# Shaping a minibinder against the molybdopterin synthase sulfur carrier subunit

The starting design was a helical minibinder of 90 residues, lying across the strands and neighbouring loops of its target, the molybdopterin synthase sulfur carrier subunit from the TACK group.

Target sequence: MKILVEVYGVLREIMGWKKMTYKVEDGLTVASLLDLILEEYPKARDVILEGGAVKDYVKVLIDGRDFRFIEGLKTKLRDGSVVSIFPPAGGG

Starting binder sequence: PIEKIKKVMRKYGVELIEEEYKGFDEDPDFLAFLQATLSAQNPELKKEAEAAREIFDAVIEYKGIKPGSKEYKEQKRVLEEFLRRLKKNQ

A model of the two together, with the target as the first chain:
Amino acid sequence: MKILVEVYGVLREIMGWKKMTYKVEDGLTVASLLDLILEEYPKARDVILEGGAVKDYVKVLIDGRDFRFIEGLKTKLRDGSVVSIFPPAGGG
Amino acid sequence: PIEKIKKVMRKYGVELIEEEYKGFDEDPDFLAFLQATLSAQNPELKKEAEAAREIFDAVIEYKGIKPGSKEYKEQKRVLEEFLRRLKKNQ
Repeated sequence: MKILVEVYGVLREIMGWKKMTYKVEDGLTVASLLDLILEEYPKARDVILEGGAVKDYVKVLIDGRDFRFIEGLKTKLRDGSVVSIFPPAGGG
Repeated sequence: PIEKIKKVMRKYGVELIEEEYKGFDEDPDFLAFLQATLSAQNPELKKEAEAAREIFDAVIEYKGIKPGSKEYKEQKRVLEEFLRRLKKNQ
């Protein structure tokens, strides 16, 4: 199946793109998708994760809805899902 | 000023904190950020489409984006895509 991943803020600089289509196995979870992304872009790990969990101020949307209000990291993606990742606001 | 945006977000049960938006408020994707924040903090919002439209108007005013401009059309596309994705989750 195909998943569209959209990244924002500093993640765009780390990854070098704004949107990327991933071709993945049917029924891939959010956890597994993040594992795929972080294996390719290890510098994004400390932006997104703390202690193996998604940081509280990181937003991961599945078709416009925060994954925490679906099934969290166990949320299964579908063909054509749009996953949007917003890092914590950098500022200073 | 950002206060109008904060007022709209609070109307829909979302408290926008400076630590959360600082740096993003000058980003061309500020609207997308606010929509994501709405989703993250008020998962049971029954008027999410109405909220998204009000947030859109507030961002247009905050950034001084002129109707009919290329930038306006881009932000309108962001709003419409968000609304489409909300229906997909229904």

All structures and rankings here come from predictions of the interface, and none was checked by experiment.

Binder helix 3 occupied the centre, with A32, F33 and A36 on a hydrophobic patch formed by target Y8, L61 and F86. Further along, S39 hydrogen-bonded to the backbone of target G64, while T37 and A40 lay against target K59. On one flank, E20 and F24 of helix 2 met target Y57 and A89, and loop residue D29 formed a salt bridge with target R12. On the other, E48 of helix 4 paired with target R65, and R85, K88 and N89 of helix 5 gathered around target D63.

Each design was made by swapping binder residues in the current lead, the best design up to that point, and was ranked against it.

## Helix 2 and the central patch

The first design, E20F+A40R, ranked far worse than the start. It could not be placed reliably on the target, so only the old contacts offer clues. A40 had fitted against target K59 and D66, where a long, positive arginine may have been crowded or repelled by the lysine. The swap beside target Y57 also removed a negative charge, and either change could have been responsible.

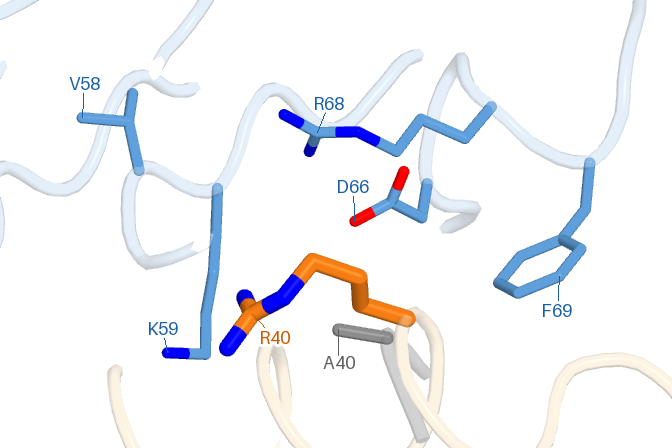
A40R overlaid on the earlier pose near target K59, D66 and R68, with the old side chain gray, the new one orange and target residues blue. Here and below, any dashes link polar atoms that lie close in one sampled model; the text goes by what most predictions agree on, which may be fewer bonds.

E20I+D29M+F33L+R85E ranked worse, and its position on the target was uncertain. D29 and R85 had formed salt bridges with target R12 and E6. Methionine cannot replace the first, and glutamate at 85 would face the acidic target E6 and D63. Lost charge pairing is a plausible cause, although the side chains meeting target Y57 and F86 changed too.

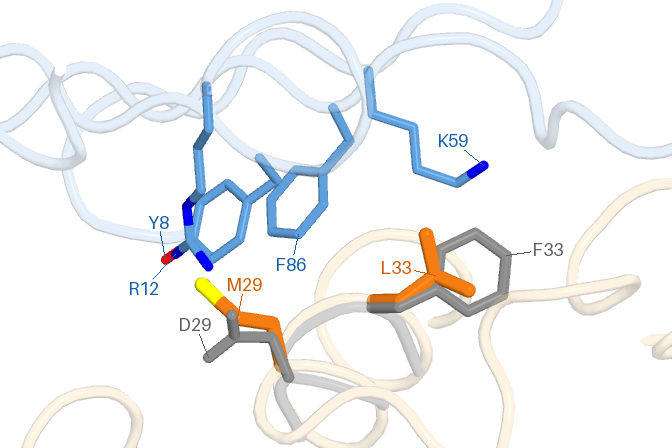
D29M and F33L laid onto the earlier pose, with target Y8, R12 and F86.

With E20L+L86M, the design ranked far worse. No dependable binding arrangement emerged. L86 in helix 5 had only grazed target D63, whereas E20 had rested on target Y57. Exchanging a charge for a hydrocarbon was the larger chemical change, which casts suspicion on E20L without isolating it.

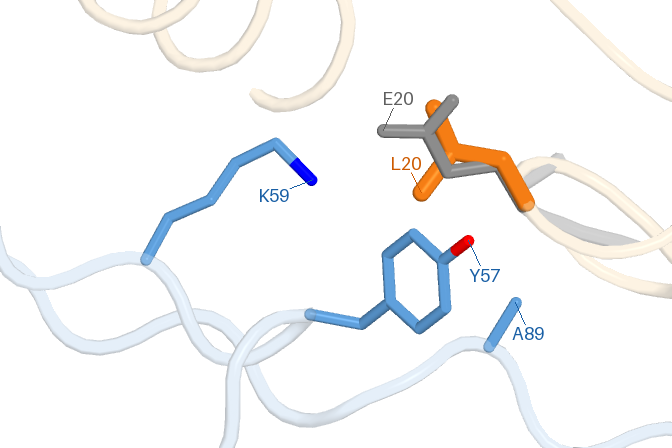
E20L superimposed on the earlier pose beside target Y57, K59 and A89.

E19V+F24N+T37Y+S39Y also ranked far worse and had no well-defined placement. Tyrosines replaced small helix 3 residues that had sat against target K59 and the G64 backbone, where the rings may not have had room. In helix 2, F24N removed the ring that had covered target A89, a residue E19 had only brushed.

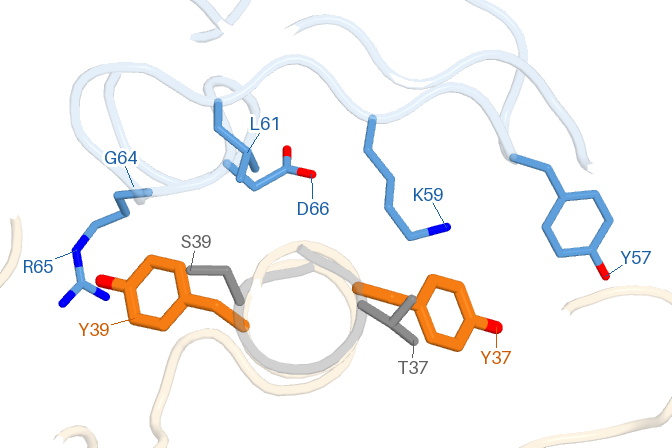
S39Y and T37Y overlaid on the earlier pose, near target K59, L61 and G64.

The combination F24M+D29G+A32M+F82D ranked worse. The model could not settle on a complex. Glycine gave up the side chain that had reached target Y8 and R12, while methionine at 32 added bulk over target Y8 and F86. The ring on target A89 also went, and F82D put a charge in a hydrophobic position near target G64. Any of these could have contributed.

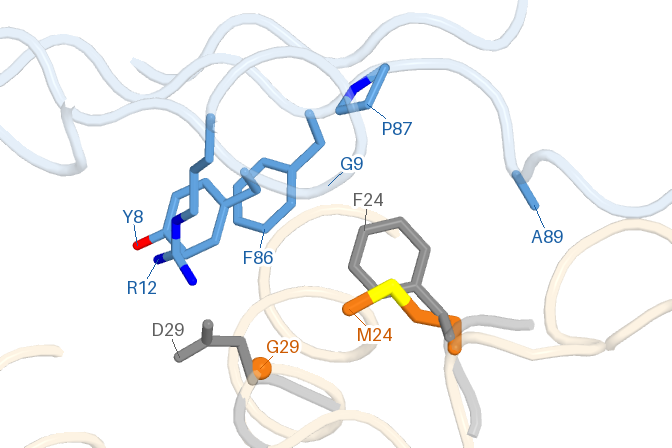
F24M and D29G on the earlier pose, with target Y8, R12 and A89.

## The rims of the interface

N42L+K88R ranked far better and became the current lead. In helix 5, R88 kept the salt bridge to target D63 and added backbone-mediated hydrogen bonds with target R78 and D79, despite approaching the positive charge of R78. In the loop after helix 3, L42 lightly touched target R65 and F69, where asparagine had made no lasting contact.

Elsewhere, binder S39, L45 and F82 settled against target L61, R65 and G64, respectively, while A36, T37 and A40 gave up some packing. Arginine's broad hydrogen-bonding head and leucine's nonpolar surface may both have helped to seat the binder.

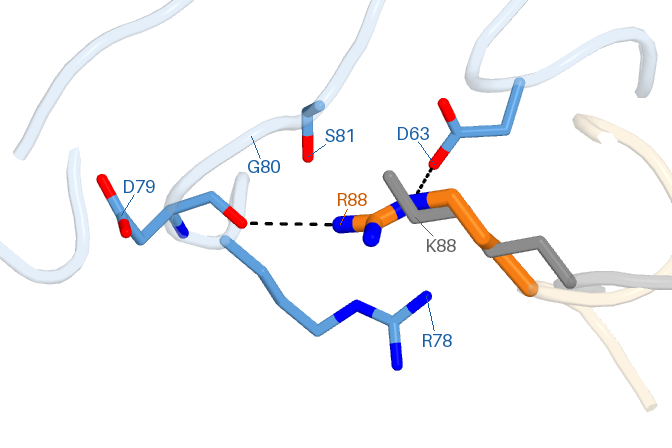
K88R beside target D63, R78, D79 and G80.

Built on that lead, D29L+A40L ranked far worse. No reliable complex was predicted. Leucine at 29 could not keep aspartate's salt bridge to target R12, and leucine at 40 needed more room than alanine had used against target K59. The extra hydrophobic surface apparently could not make up for lost charge pairing, crowding or both.

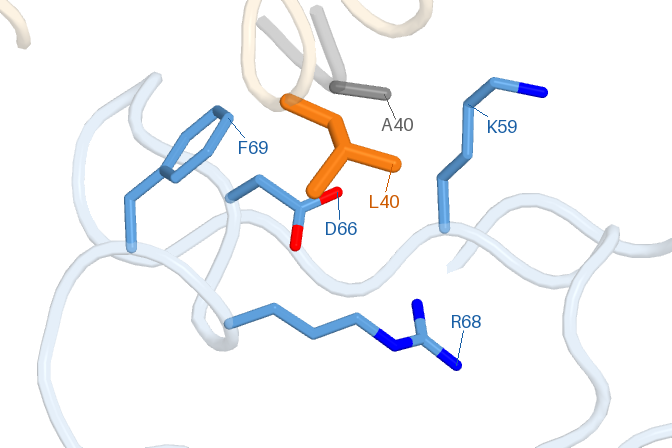
A40L laid onto the earlier pose near target K59, D66 and F69.

G23S+F24Y+E44D+E48I ranked far better, and these swaps joined N42L+K88R in the current lead. Glycine 23 had lacked a steady partner, but serine hydrogen-bonded to the backbone of target G90. F24 had leaned on target A89, whereas tyrosine bonded to the backbone of target P87.

Loop position 44 still made no steady contact, and I48 only brushed target R65, as E48 had in the preceding lead. Binder A36 regained its packing on target L61 as S39 lost it. Hydroxyl groups engaging the target's loop backbone are the likeliest explanation for the gain, although no swap was tested alone.

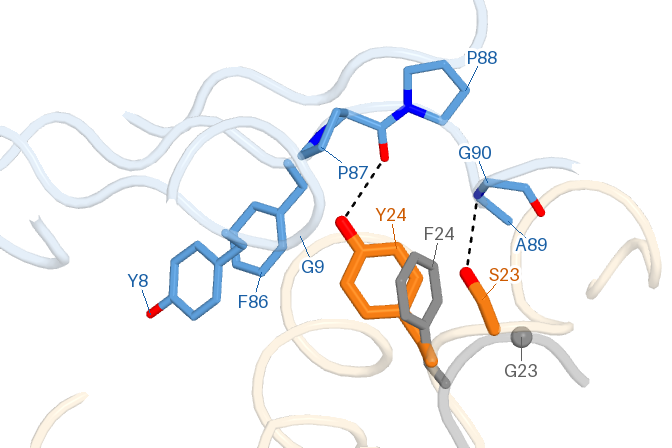
F24Y and G23S alongside target F86, P87, A89 and G90.

## Around target K59 and the D63 loop

K22L+A40V+L42F+L86M ranked far worse than this new lead. V40 reached target D66 as well as K59, but F42 lost leucine's light contact with target R65 and F69. L22 remained peripheral near target A89, and M86 stayed on target G64. The lead's salt bridge from E20 to target K59 disappeared, along with a hydrogen bond from N89 to target I62. The bulkier residues may have shifted the binder enough to break them.

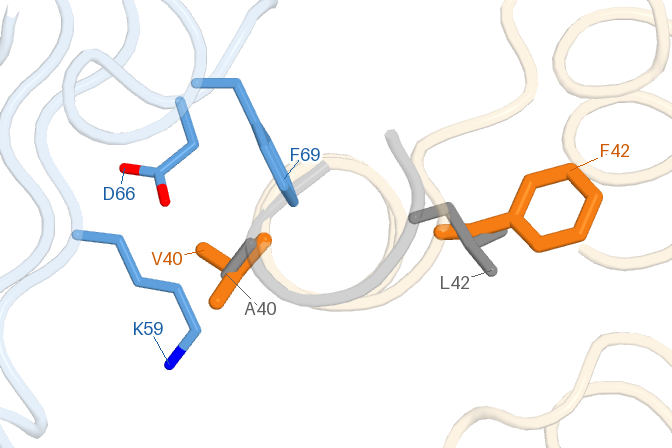
A40V and L42F with target K59, D66 and F69.

The design carrying A40I+L45A+L86T+R88E ranked far worse. Reversing the charge at 88 removed the salt bridge to target D63, alanine at 45 no longer reached target R65, and T86 only skimmed target G64, where leucine had packed. I40 added contact with target D66, but the loosened hold on the rest of that loop probably mattered more.

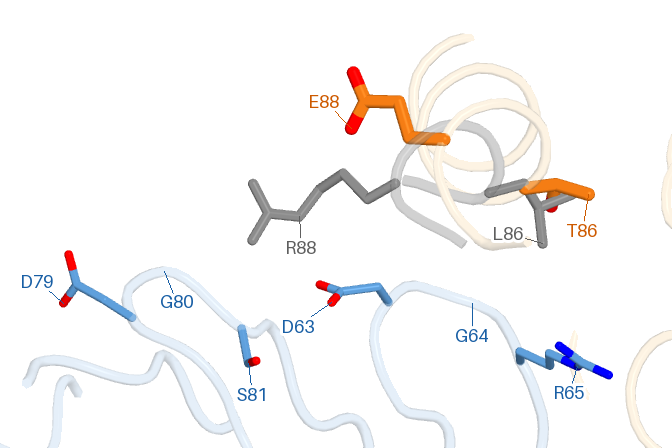
R88E and L86T near target D63, G64 and R65.

For F33I+L86F, the ranking was again far worse. Both positions kept their partners, I33 on target F86 and binder F86 on target G64. However, Y24 lost its hydrogen bond to target P87, and A32 and A36 came away from target F86 and L61. These swaps preserved hydrophobic character, but their different shapes seem to have disturbed the fit elsewhere.

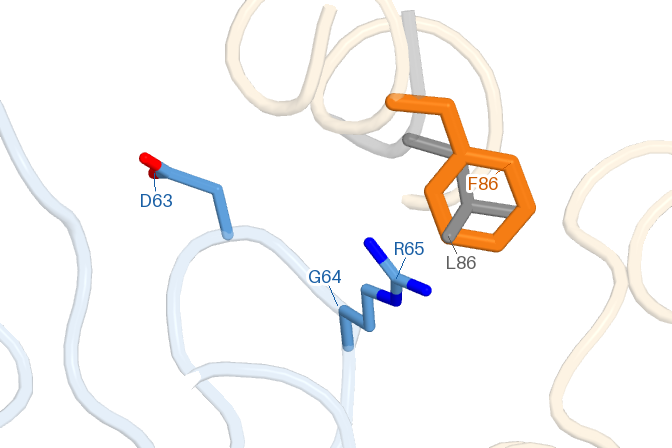
Binder swap L86F beside target D63, G64 and R65.

T37I+L42F ranked worse. Isoleucine lost threonine's faint contact with target K59, and F42 brushed target F69 but no longer R65. The more telling losses were probably indirect: the salt bridge from E20 to target K59, and a backbone hydrogen bond between binder P43 and target R65.

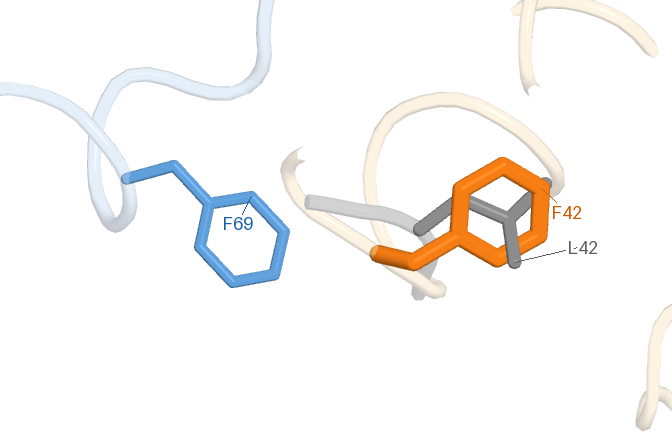
L42F next to target F69.

Pairing the swaps E20W+R88Y gave a design that ranked far worse. Tryptophan still lay on target Y57 but could not form glutamate's salt bridge with target K59. Tyrosine at 88 left target D63 and merely grazed target R78. Large aromatic surfaces appeared to be poor substitutes for complementary charges at these edges.

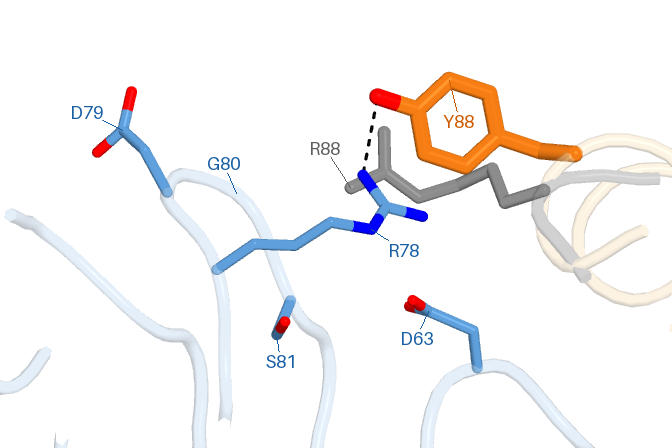
R88Y with target D63, R78 and D79.

## Helix 3 and its neighbours

E20L+F33W+A36V+S39R ranked far worse, leaving no trustworthy placement. In the lead, F33 lay on target F86, A36 nestled among target K59, L61 and F86, and S39 bonded to target G64. Enlarging all of them probably held helix 3 away from the surface, while E20L removed the charge that had paired with target K59.

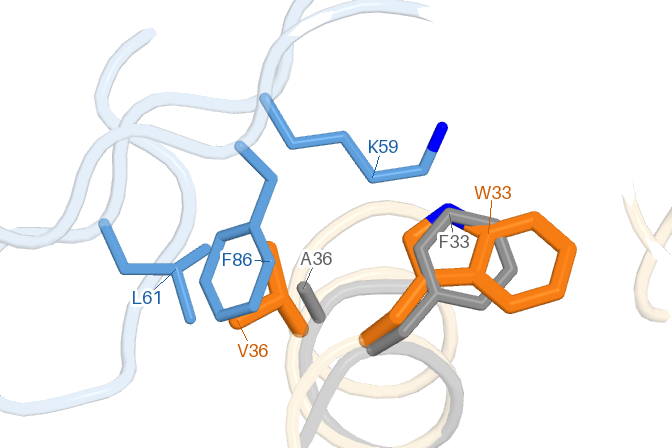
A36V and F33W overlaid on the earlier pose against target K59, L61 and F86.

A36T+Q41Y+L42A+L45Q likewise ranked far worse. Its new contacts could not be read with confidence. Threonine brought a branched, polar side chain to the hydrophobic patch, and Q41Y added bulk near target F69. The other swaps removed the leucines beside target R65. Crowding at the centre and poorer packing at the edge were both possible causes.

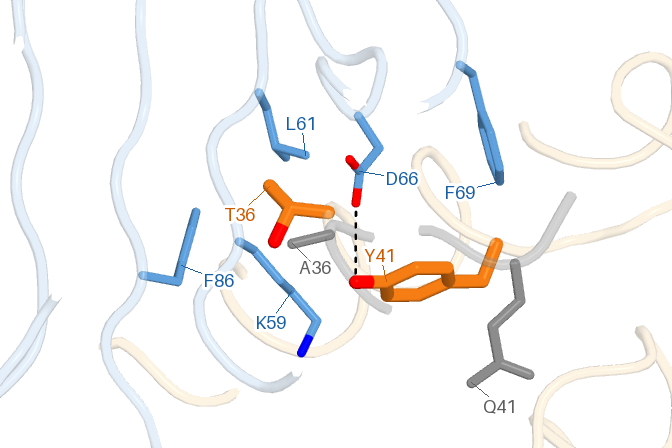
A36T and Q41Y among target K59, L61, F69 and F86.

With S39Q+L45F+I48V+L86Y, the binder ranked far worse and found no clear seat on the target. S39 and L86 had both met target G64, and L45 had rested on target R65. Glycine lets a partner approach its backbone closely, so larger residues there may have prevented that fit. I48V trimmed a side chain that had hardly touched the target.

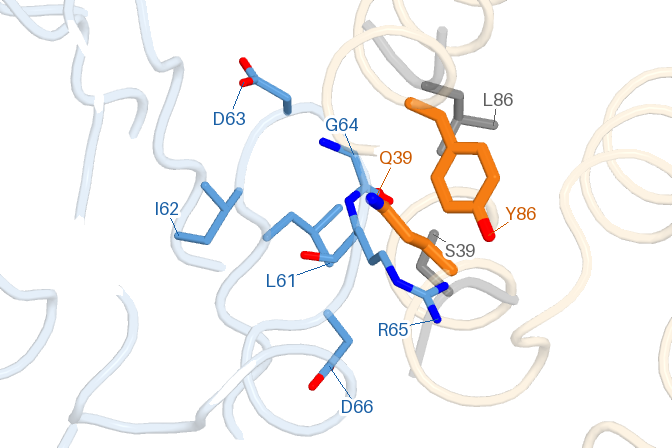
S39Q and L86Y laid onto the earlier pose around target D63, G64 and R65.

E20L+S39N ranked far worse, again without a reliable complex. Asparagine can form hydrogen bonds, but its greater reach may not have suited the one serine made to target G64. Leucine at 20 also gave up the salt bridge to target K59. Every design that replaced E20 fell behind its lead, though always in company with other swaps.

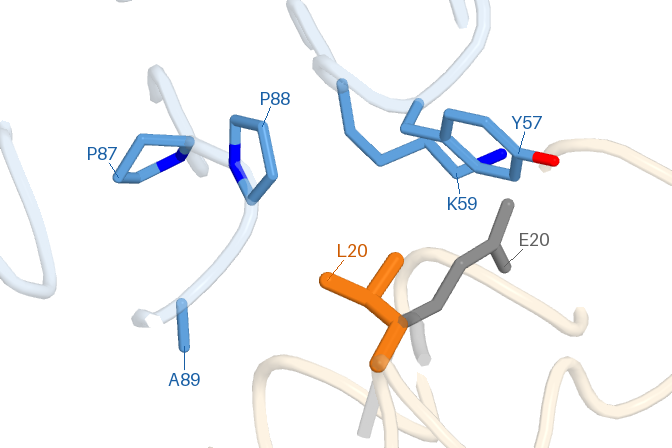
E20L beside target Y57, K59 and A89.

The swaps T37K+R88E produced a far worse ranking. K37, like threonine, only brushed target K59, but it brought a like charge to that spot. E88 lost contact with target D63, as expected when an acid faces another acid. Binder E20 also lost its salt bridge, and N89 lost its contacts with target I62 and R65, suggesting that the charge changes were felt beyond their own sites.

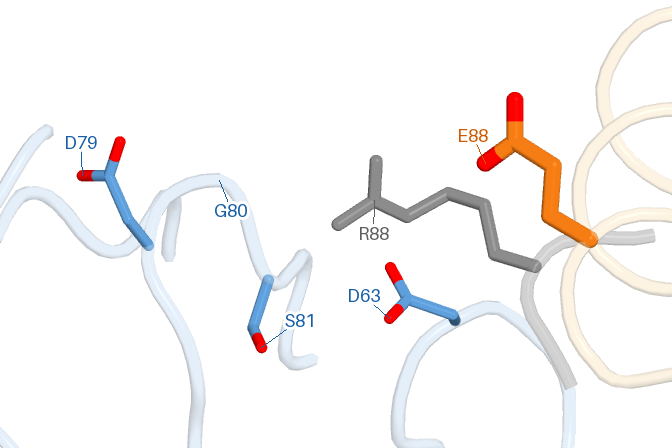
R88E near target D63, D79 and G80.

E19K+A40S+E50L+I65L ranked about the same, and the current lead was kept. Serine at 40 rested on target K59 as alanine had, K19 remained at the fringe near target A89, and binder positions 50 and 65 had no steady target contact before or after. Designs with arginine, leucine, valine or isoleucine at 40 had all ranked far worse, which suggests that small size mattered there.

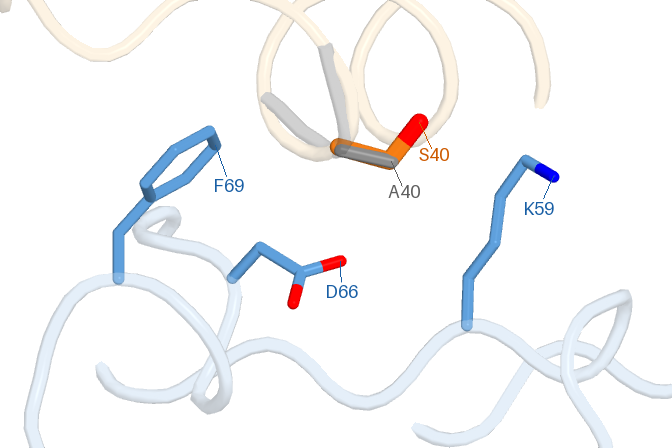
A40S with target K59, D66 and F69.

## The interface as a whole

The best design overall was the start plus G23S+F24Y+N42L+E44D+E48I+K88R. It ranked far better than the starting design, and its interface was predicted with confidence.

Its sequence: PIEKIKKVMRKYGVELIEEEYKSYDEDPDFLAFLQATLSAQLPDLKKIAEAAREIFDAVIEYKGIKPGSKEYKEQKRVLEEFLRRLKRNQ

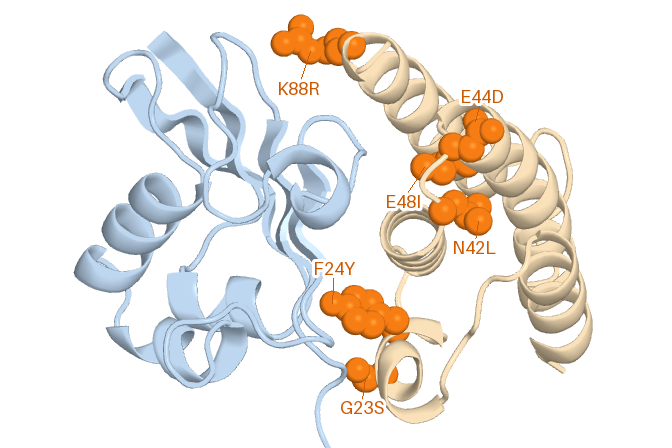
The whole final complex, with the target pale blue, the binder pale orange and side chains that differ from the start shown as orange spheres.

The predictions favor a binder whose central helix lies close to the target's strands. That means alanines at 32 and 36 and phenylalanine at 33 over the target's Y8, L61 and F86 patch, serine at 39 for the backbone of target G64, and alanine or serine at 40 against target K59.

Around this centre, they favor complementary charges: binder E20 with target K59, D29 with target R12, R85 with target E6, and R88 with target D63. The target's backbone offers further partners, met by binder S23 and Y24 at target G90 and P87, and by N89 at target I62 and D63. Nonpolar binder residues L42, P43, L45, F82 and L86 complete the fit around target G64, R65 and F69.

The changes to avoid, according to the same predictions, are added bulk at the small helix 3 positions, removal or reversal of the paired charges, and reshaping of the hydrophobic residues at 33, 42, 45 and 86. Because every design combined several swaps, these patterns are better supported than a verdict on any single residue.